# Antibody mutations against a Marinomonas nucleotidyltransferase-like protein

The target, a nucleotidyltransferase-like protein from Marinomonas (residues unprefixed): MIEADFGLTSAELEELDNIIQSFQEIESAMIFGSRAKGTFKSGSDIDIVISGKKVDHSVVIRLSNQLNEETTFPYFFDILDLDTIKSEAMLAHIAQYGRKIGNNS

The starting antibody Fv (heavy chain H:, light chain L:, each numbered sequentially): VH: QVQLQQSGAELVRPGASVTLSCKASGYDFTEYSIHWVKQTPVHGLEWIGTIVPSSDYIAYNQKFKGKAILTAGKSSSTAYMELRSLTSEDSAVYYCTGIRGYLAYWGQGTLVTVSA VL: DVVMTQTPLSLPVSLGDQASISCRSSQSLDDLFSVNGIHWYLQKPGQSPNLLIYKTSERYSGVPDRFSGSGSGTDFTLKISRVEAEDLGVYFCSQRVLMTLTFGGGTKLEIK

Computed backbone of the complex, before any changes:
């Protein structure tokens, strides 16, 4: 990633990807919400949905704590487990606007 | 109790269009998915598309883009599928089904026969 | 797009036999935004499909415990421990990635 996206710098996106990849339980991750739709404001949260058969509540808490408490990011991250999403409208939003994090090796 | 009631059989000519309906009851129609599925002996069950009535987004199988148009009447709790430019390959039983990703509720099916 | 391949296409059995039906995805569902795994349906002649198993292994309400589902990744299985006459019909699997659904081609369970 060589340019700012979602209102993040390329360096911030790389750090985010590296942190997510450090979680063996997480098989895929996607940014959604206003950051993905392009309607965000400077103070908007960064919404991330994660998936993987080993993803559970403890993984969500650990990733959230790391991103929100253990980095120098000036953003707040909301982390959701895909399998807990009950809103079909939210799944439709993710399908329409969501963009995968770290689509590289 | 969730129910999906489909419109009756259609006998139509090639080149025409037809609109099928699926009236839902027993749940919050606007917040859940309605899926449309085509069944033929040759291809089995084929997903056509999905609508969530409260959402701007309608998901289509690429094969059916331009063939099928999904809409919903929120006040009537009715989903619609228009099939355009009908050919004999469109002859099938069509189901509406839902209301999530696993399909616990199915309409009774609507037979569409396209005959010259 | 994900393709679901069911085998066998036809499965003749005697009543009381065990039956096993396979559903294979063209891509590992673990690597996708798969929503709740694989679902299984039975369609009896002249009827709409009926949900049997959802989320790979969960029996839907009213489904007898002789039905079981298992699998992960690309390989999924429906087993019937003791086939009864009411179990005859066509079995389909399905999966969902976000808002996109895919069905298997079907397996006809019939008395030999």
């Amino acid at each position: 990633m060589i340019e700012a996206d979602f209102g993040l710098t390329s360096a911030e996106l790389e750090e985010l990807d590296n942190i997510i990849q450090s979680f063996q339980e997480i098989e895929s991750a996607m940014i959604f919400g206003s950051r993905a739709k392009g309607t965000f404001k400077s103070g908007s949260d960064i919404d991330i949905v994660i998936s993987g058969k080993k993803v559970d509540h403890s993984v969500v808490i650990r990733l959230s704590n790391q991103l929100n408490e253990e980095t120098t990011f000036p953003y707040f991250f909301d982390i959701l487990d895909l399998d807990t999403i009950k809103s079909e409208a939210m799944l439709a939003h993710i399908a329409q606007y969501g963009r995968k994090i770290g689509n590289n090796s | 109790q969730v129910q999906l009631q489909q419109s009756g059989a259609e006998l139509v000519r090639p080149g025409a269009s037809v609109t099928l309906s699926c009236k839902a009851s027993g749940y919050d129609f606007t917040e859940y998915s309605i899926h449309w599925v085509k069944q033929t002996p040759v291809h089995g069950l084929e997903w056509i598309g999905t609508i969530v009535p409260s959402s701007d987004y309608i998901a289509y199988n690429q094969k059916f883009k331009g063939k099928a148009i999904l809409t919903a009447g929120k006040s009537s709790s009715t989903a619609y599928m228009e099939l355009r430019s009908l050919t004999s390959e469109d002859s099938a039983v069509y189901y509406c089904t839902g209301i999530r990703g696993y399909l616990a509720y199915w309409g009774q099916g609507t037979l569409v026969t396209v005959s010259a | 797009d994900v393709v679901m391949t069911q085998t066998p296409l036809s499965l003749p059995v005697s009543l009381g036999d065990q039956a096993s039906i396979s559903c294979r995805s063209s891509q590992s569902l673990d690597d996708l935004f798969s929503v709740n795994g694989i679902h299984w349906y039975l369609q009896k002649p002249g009827q709409s499909p009926n949900l049997l198993i959802y989320k790979t292994s969960e029996r839907y309400s009213g489904v007898p415990d002789r039905f079981s589902g298992s699998g992960s990744g690309t390989d999924f299985t429906l087993k019937i421990s003791r086939v009864e006459a009411e179990d005859l019909g066509v079995y389909f699997c399905s999966q969902r990635v976000l808002m996109t659904l895919t069905f298997g081609g079907g397996t006809k369970l019939e008395i030999k």

Binding was never measured; every structure and outcome here is a computed prediction.

## Arginine in place of H:Val52

Arginine at H:52 was computed to be strongly unfavorable. The valine, in CDR-H2, had rested against Glu88 and Ala89 on a target helix. The mutant could not be placed reliably, perhaps because arginine was too long for this spot, despite the nearby negative charge.

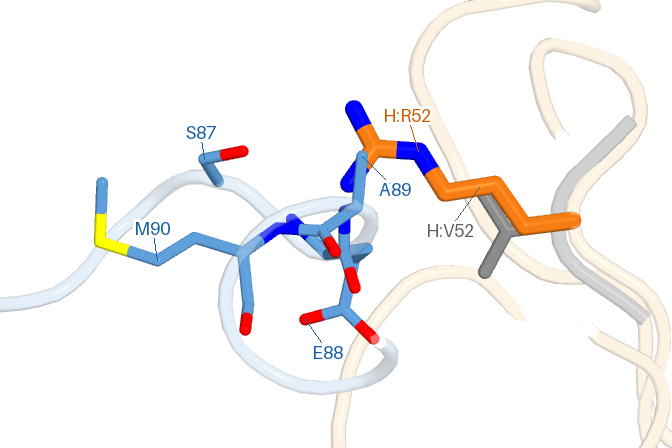
Arginine (orange) in place of H:Val52 (gray), overlaid on the parent's pose near target Glu88 and Ala89 (blue). Each close-up shows one of several predicted models, with close polar atoms joined by dashes; the text counts only contacts that most of the models share.

## Isoleucine in place of H:Val52, leucine of L:Phe33, tyrosine of L:Leu98

Together, these mutations were computed to be very unfavorable. Besides the valine, they replaced a CDR-L1 ring lying on Ser28, Ala29, Met30, Ser51 and Leu82, and a CDR-L3 leucine touching Ile94 and Ala95. No dependable complex emerged, and no single mutation could be blamed.

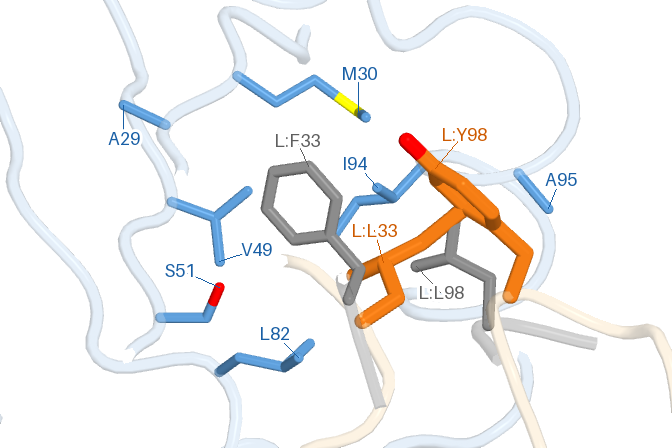
Leucine at L:33 and tyrosine at L:98, overlaid on the parent's pose near Met30, Leu82 and Ile94.

## Isoleucine in place of L:Leu32, arginine of both L:Ser34 and L:Leu98

The computed effect was strongly unfavorable. In CDR-L1, L:Leu32 had only grazed Ser28 and Ser51, and L:Ser34 had skirted Leu82 and Asp83. A charge at L:98 may have suited nonpolar Ile94 and Ala95 poorly, but the mutant's placement was uncertain and the mutations' effects inseparable.

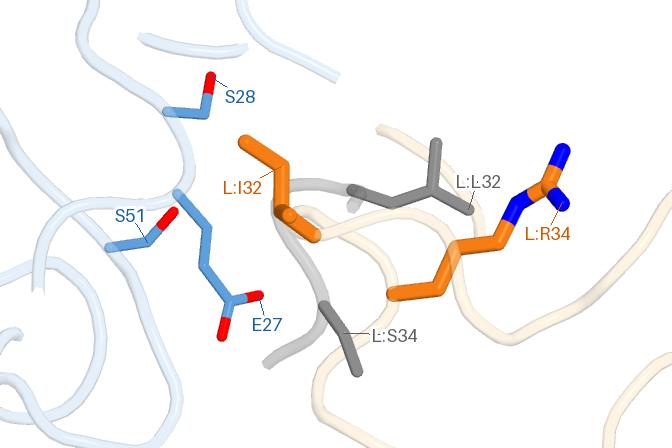
Isoleucine at L:32 and arginine at L:34, with Glu27, Ser28 and Ser51.

## Arginine in place of H:Ser33

This CDR-H1 mutation was computed to be highly unfavorable. The serine had sat against Glu88 and hydrogen-bonded to it, whereas the mutant found no convincing orientation. Arginine can pair with glutamate, but probably lacked the room here.

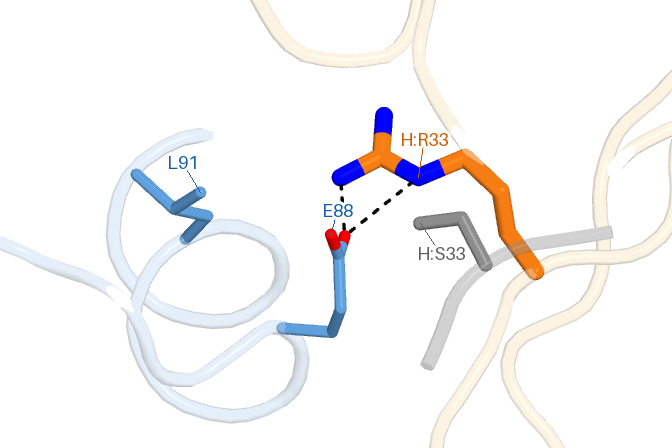
Arginine in place of H:Ser33, with Glu88 and Leu91.

## Lysine in place of L:Asp31

Lysine at L:31 was computed to be favorable, and the mutant became the parent sequence. The aspartate had held a negative charge close to Glu27. Lysine kept the backbone hydrogen bond to Ser28 and formed no salt bridge, so relief of repulsion was the likely benefit.

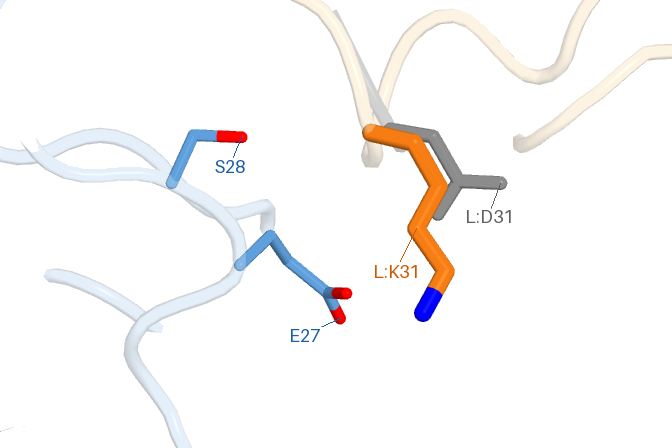
Lysine in place of L:Asp31, with Glu27 and Ser28.

## Glutamine in place of H:Arg100

Computed to be about neutral, this CDR-H3 mutation was not kept. The arginine had hydrogen-bonded to the backbone of Lys86, while glutamine merely brushed Glu88. That bond apparently contributed little.

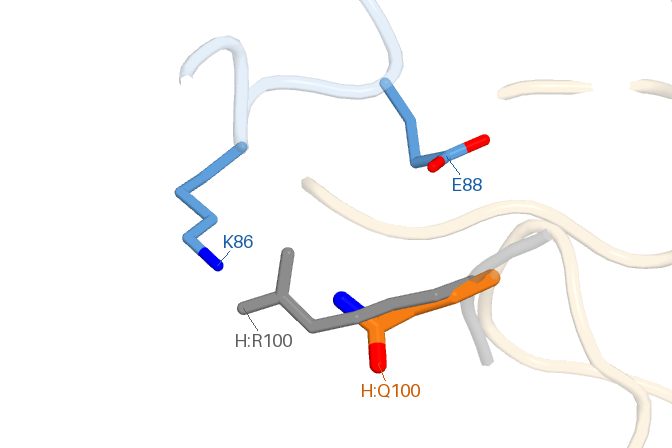
Glutamine in place of H:Arg100, with Lys86 and Glu88.

## Asparagine in place of H:Ser54

Asparagine made little computed difference, and the parent sequence stood. The serine had just reached Ala89, and its replacement made no consistent contact, suggesting a position on the rim of the interface.

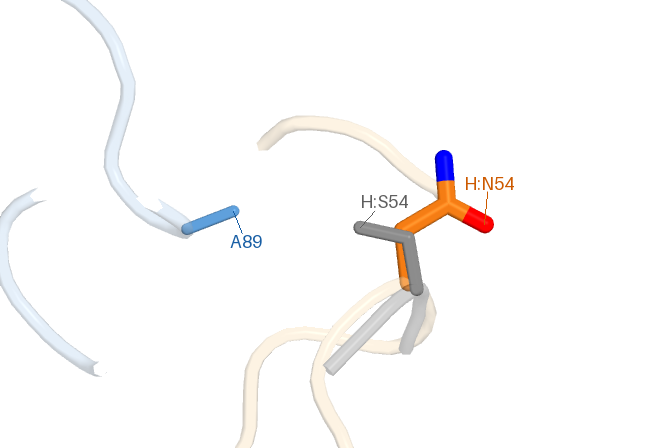
Asparagine in place of H:Ser54, with Ala89.

## Valine in place of H:Ile99

Shortening this CDR-H3 side chain was computed to be unfavorable. Both residues only skimmed Glu88, so target contacts did not explain the result.

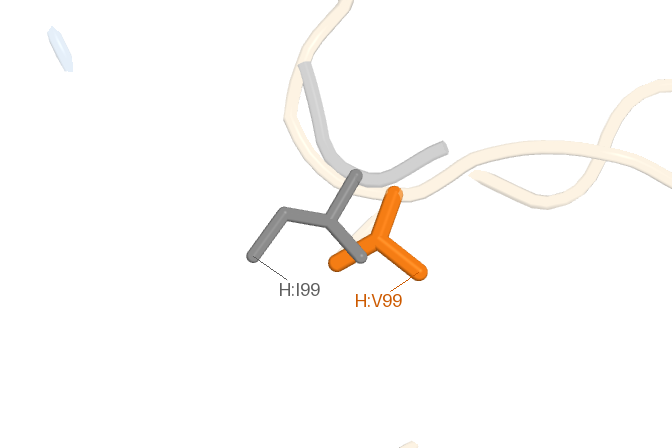
Valine in place of H:Ile99, with no target residue near enough to draw.

## Histidine in place of L:Asp30

The histidine mutant was computed to be favorable and was carried forward. Aspartate had made only glancing contact with Glu27, Gly52 and Lys53. Histidine settled against all of these and Ser51, hydrogen-bonding to Ser51 and the Gly52 backbone. Its own backbone bonded to Ser28 and Ser51, while L:Lys31 lost its bond to Ser28. A largely uncharged ring that can donate and accept hydrogen bonds plausibly suited this polar patch better than a carboxylate beside Glu27.

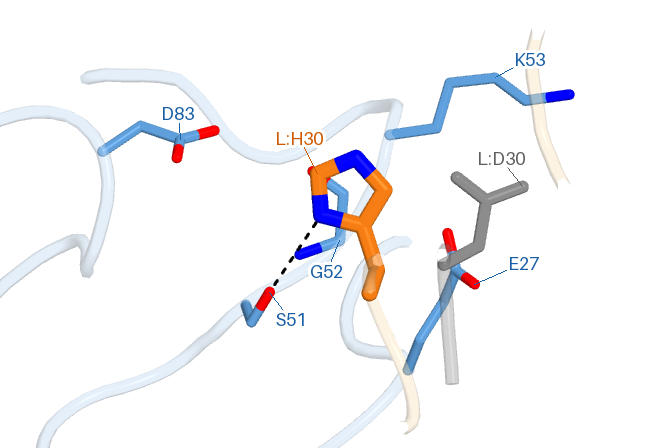
Histidine in place of L:Asp30, with Glu27, Ser51, Gly52 and Lys53.

## Tyrosine in place of L:Phe33

Adding a hydroxyl to this ring was computed to be unfavorable. Tyrosine retained the phenylalanine's contacts with Ser28, Ala29, Met30, Leu82 and Lys100, and gained a hydrogen bond to the Ala29 backbone. That bond may not have repaid the cost of stripping water from the hydroxyl.

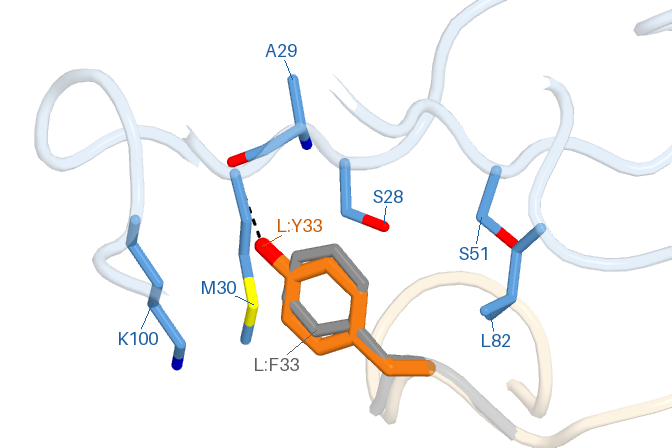
Tyrosine in place of L:Phe33, with Ala29, Met30, Leu82 and Lys100.

## Proline in place of L:Leu98

Proline was computed to be roughly neutral and was not adopted. Contact shifted from Ile94 and Ala95 to Leu91 and Ala95, so one nonpolar contact along the helix seemed to substitute for another.

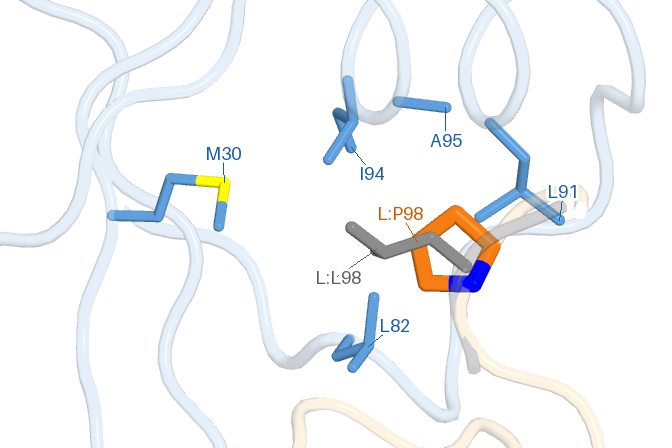
Proline in place of L:Leu98, with Leu91, Ile94 and Ala95.

## Leucine in place of L:Phe33

On its own, leucine at L:33 was computed to be unfavorable. It still met Ser28, Met30 and Leu82 but no longer reached Ala29 or Lys100. Nearby, L:His30 lost its bond to Gly52, although the L:Lys31 backbone gained one to Lys100. The broad, flat phenyl ring probably filled this site better.

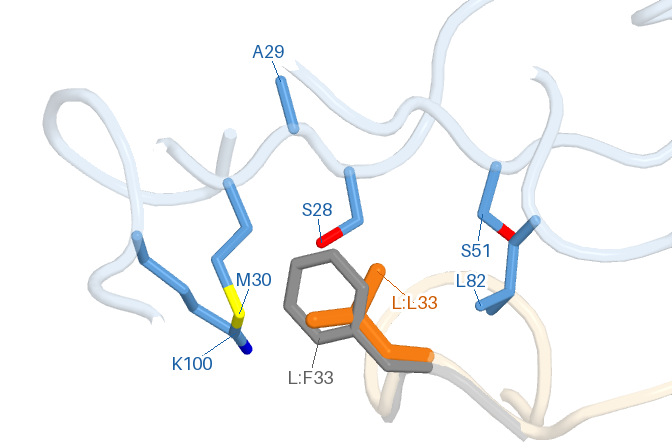
Leucine in place of L:Phe33, with Ser28, Met30 and Leu82.

## Arginine in place of H:Tyr32, glutamine of H:Tyr57, arginine of L:His30

This combination was computed to be strongly unfavorable. H:Tyr32 had scarcely reached Glu88, but H:Tyr57 had covered Ala92, Ala95 and Gln96, and L:His30 had made the hydrogen bonds around Ser51. Disturbing both patches at once may have been costly, though the predicted complex was too uncertain to tell.

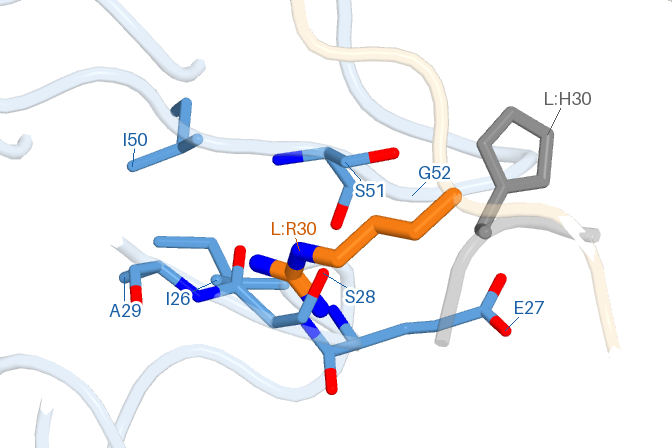
Arginine in place of L:His30, overlaid on the parent's pose near Glu27, Ser28 and Ser51.

## Phenylalanine in place of L:Met99

In CDR-L3, this exchange was computed to be very unfavorable. The ring kept methionine's contacts with Leu91, Ala92 and Ala95 and added Glu88. However, L:His30 lost its side-chain bonds to Ser51 and Gly52, and L:Leu98 left Ile94. A rigid ring replacing a flexible chain may have nudged the whole antibody out of position.

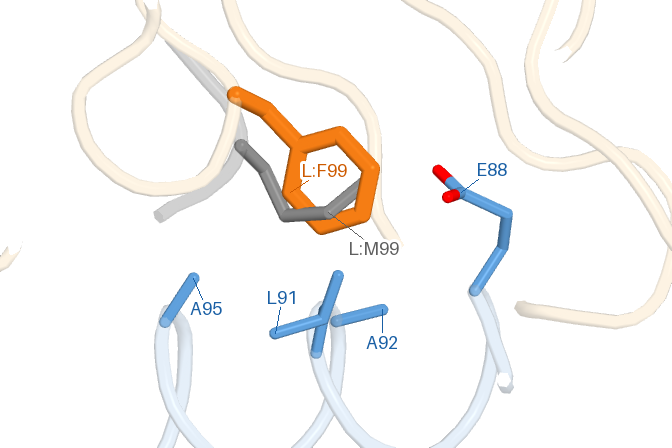
Phenylalanine in place of L:Met99, with Glu88, Leu91, Ala92 and Ala95.

## Histidine in place of L:Arg96

Histidine at L:96 was computed to be highly unfavorable. The arginine had formed a salt bridge from CDR-L3 to Glu88, whereas the shorter, mostly neutral histidine made no lasting contact. New contacts from L:Lys31 to Lys100 and from L:Phe33 to Ser51 did not compensate, which suggested that the bridge was central.

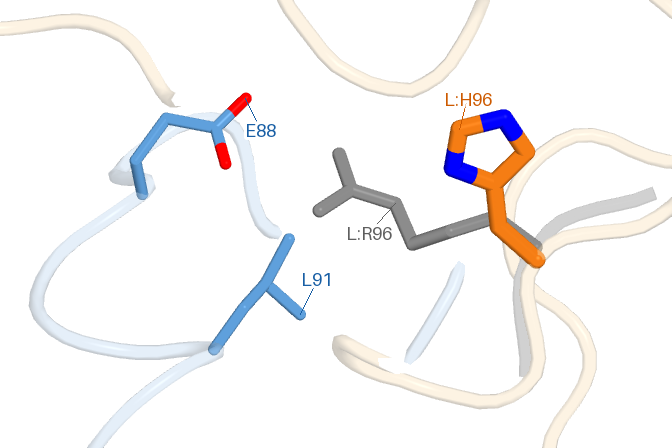
Histidine in place of L:Arg96, with Glu88 and Leu91.

## Alanine in place of H:Ser55, phenylalanine of H:Tyr57, isoleucine of L:Leu32

The set was computed to be favorable, and all three mutations entered the parent sequence. In CDR-H2, serine had grazed Ala92, whereas alanine nestled against Ala89. Phenylalanine kept only Ala92 of the tyrosine's partners. Neither residue at L:32 steadily touched the target, and L:Leu98 lost contact with Ile94. A less polar CDR-H2 may have matched the helix's alanines better, but no mutation could be credited alone.

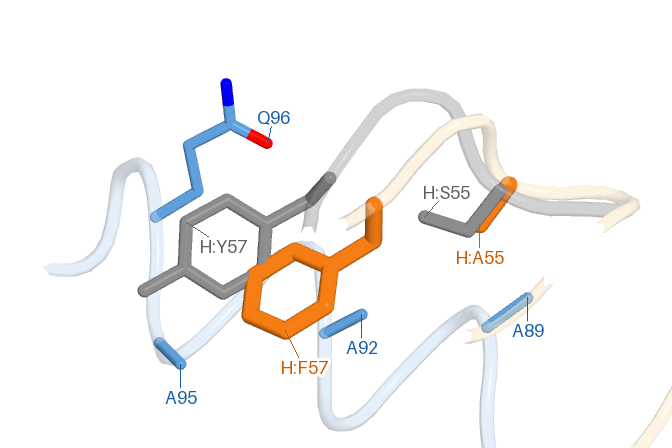
Alanine at H:55 and phenylalanine at H:57, with Ala89, Ala92, Ala95 and Gln96.

## Threonine in place of H:Ile99

The threonine mutant was computed to be unfavorable. Like isoleucine, threonine hardly touched Glu88. H:Arg100 lost its bond to Lys86, while H:Phe57 reached Ala95 and Gln96 and the H:Gly101 backbone bonded to Glu88. These mixed changes gave no clear explanation. Since valine was also unfavorable, isoleucine's bulk may have supported the shape of CDR-H3.

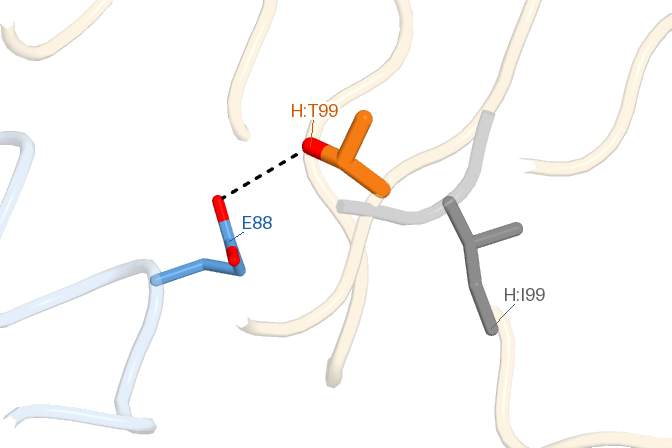
Threonine in place of H:Ile99, with Glu88.

## The final design and what the target wants

The best design combined L:His30, L:Lys31, L:Ile32, H:Ala55 and H:Phe57. It was computed to be far more favorable than the start, and its interface was predicted with confidence.

Final sequence: VH: QVQLQQSGAELVRPGASVTLSCKASGYDFTEYSIHWVKQTPVHGLEWIGTIVPSADFIAYNQKFKGKAILTAGKSSSTAYMELRSLTSEDSAVYYCTGIRGYLAYWGQGTLVTVSA VL: DVVMTQTPLSLPVSLGDQASISCRSSQSLHKIFSVNGIHWYLQKPGQSPNLLIYKTSERYSGVPDRFSGSGSGTDFTLKISRVEAEDLGVYFCSQRVLMTLTFGGGTKLEIK

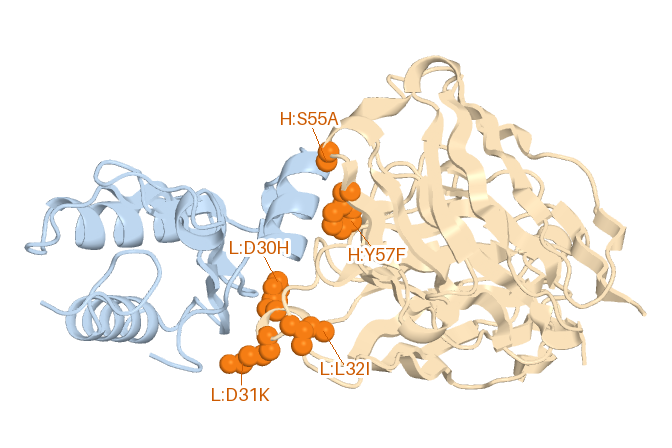
The final complex, with the target pale blue, the antibody pale orange and the mutated side chains as orange spheres.

Along the target helix, the predictions favored meeting Glu88 with a salt bridge from L:Arg96 and a hydrogen bond from the small H:Ser33. The neighboring surface suited nonpolar side chains: compact valine at H:52, flexible methionine at L:99, leucine or proline at L:98 and, tested only within a combination, alanine at H:55 with phenylalanine at H:57. Isoleucine was preferred at H:99 despite minimal contact.

On the target's strands, they favored a plain phenyl ring at L:33 against Met30 and Leu82, a hydrogen-bonding histidine at L:30 beside Ser51, and lysine at L:31 near Glu27.

They weighed against acidic residues near Glu27, arginine at H:33 or H:52, phenylalanine at L:99, tyrosine or leucine at L:33, smaller residues at H:99, and loss of the salt bridge to Glu88.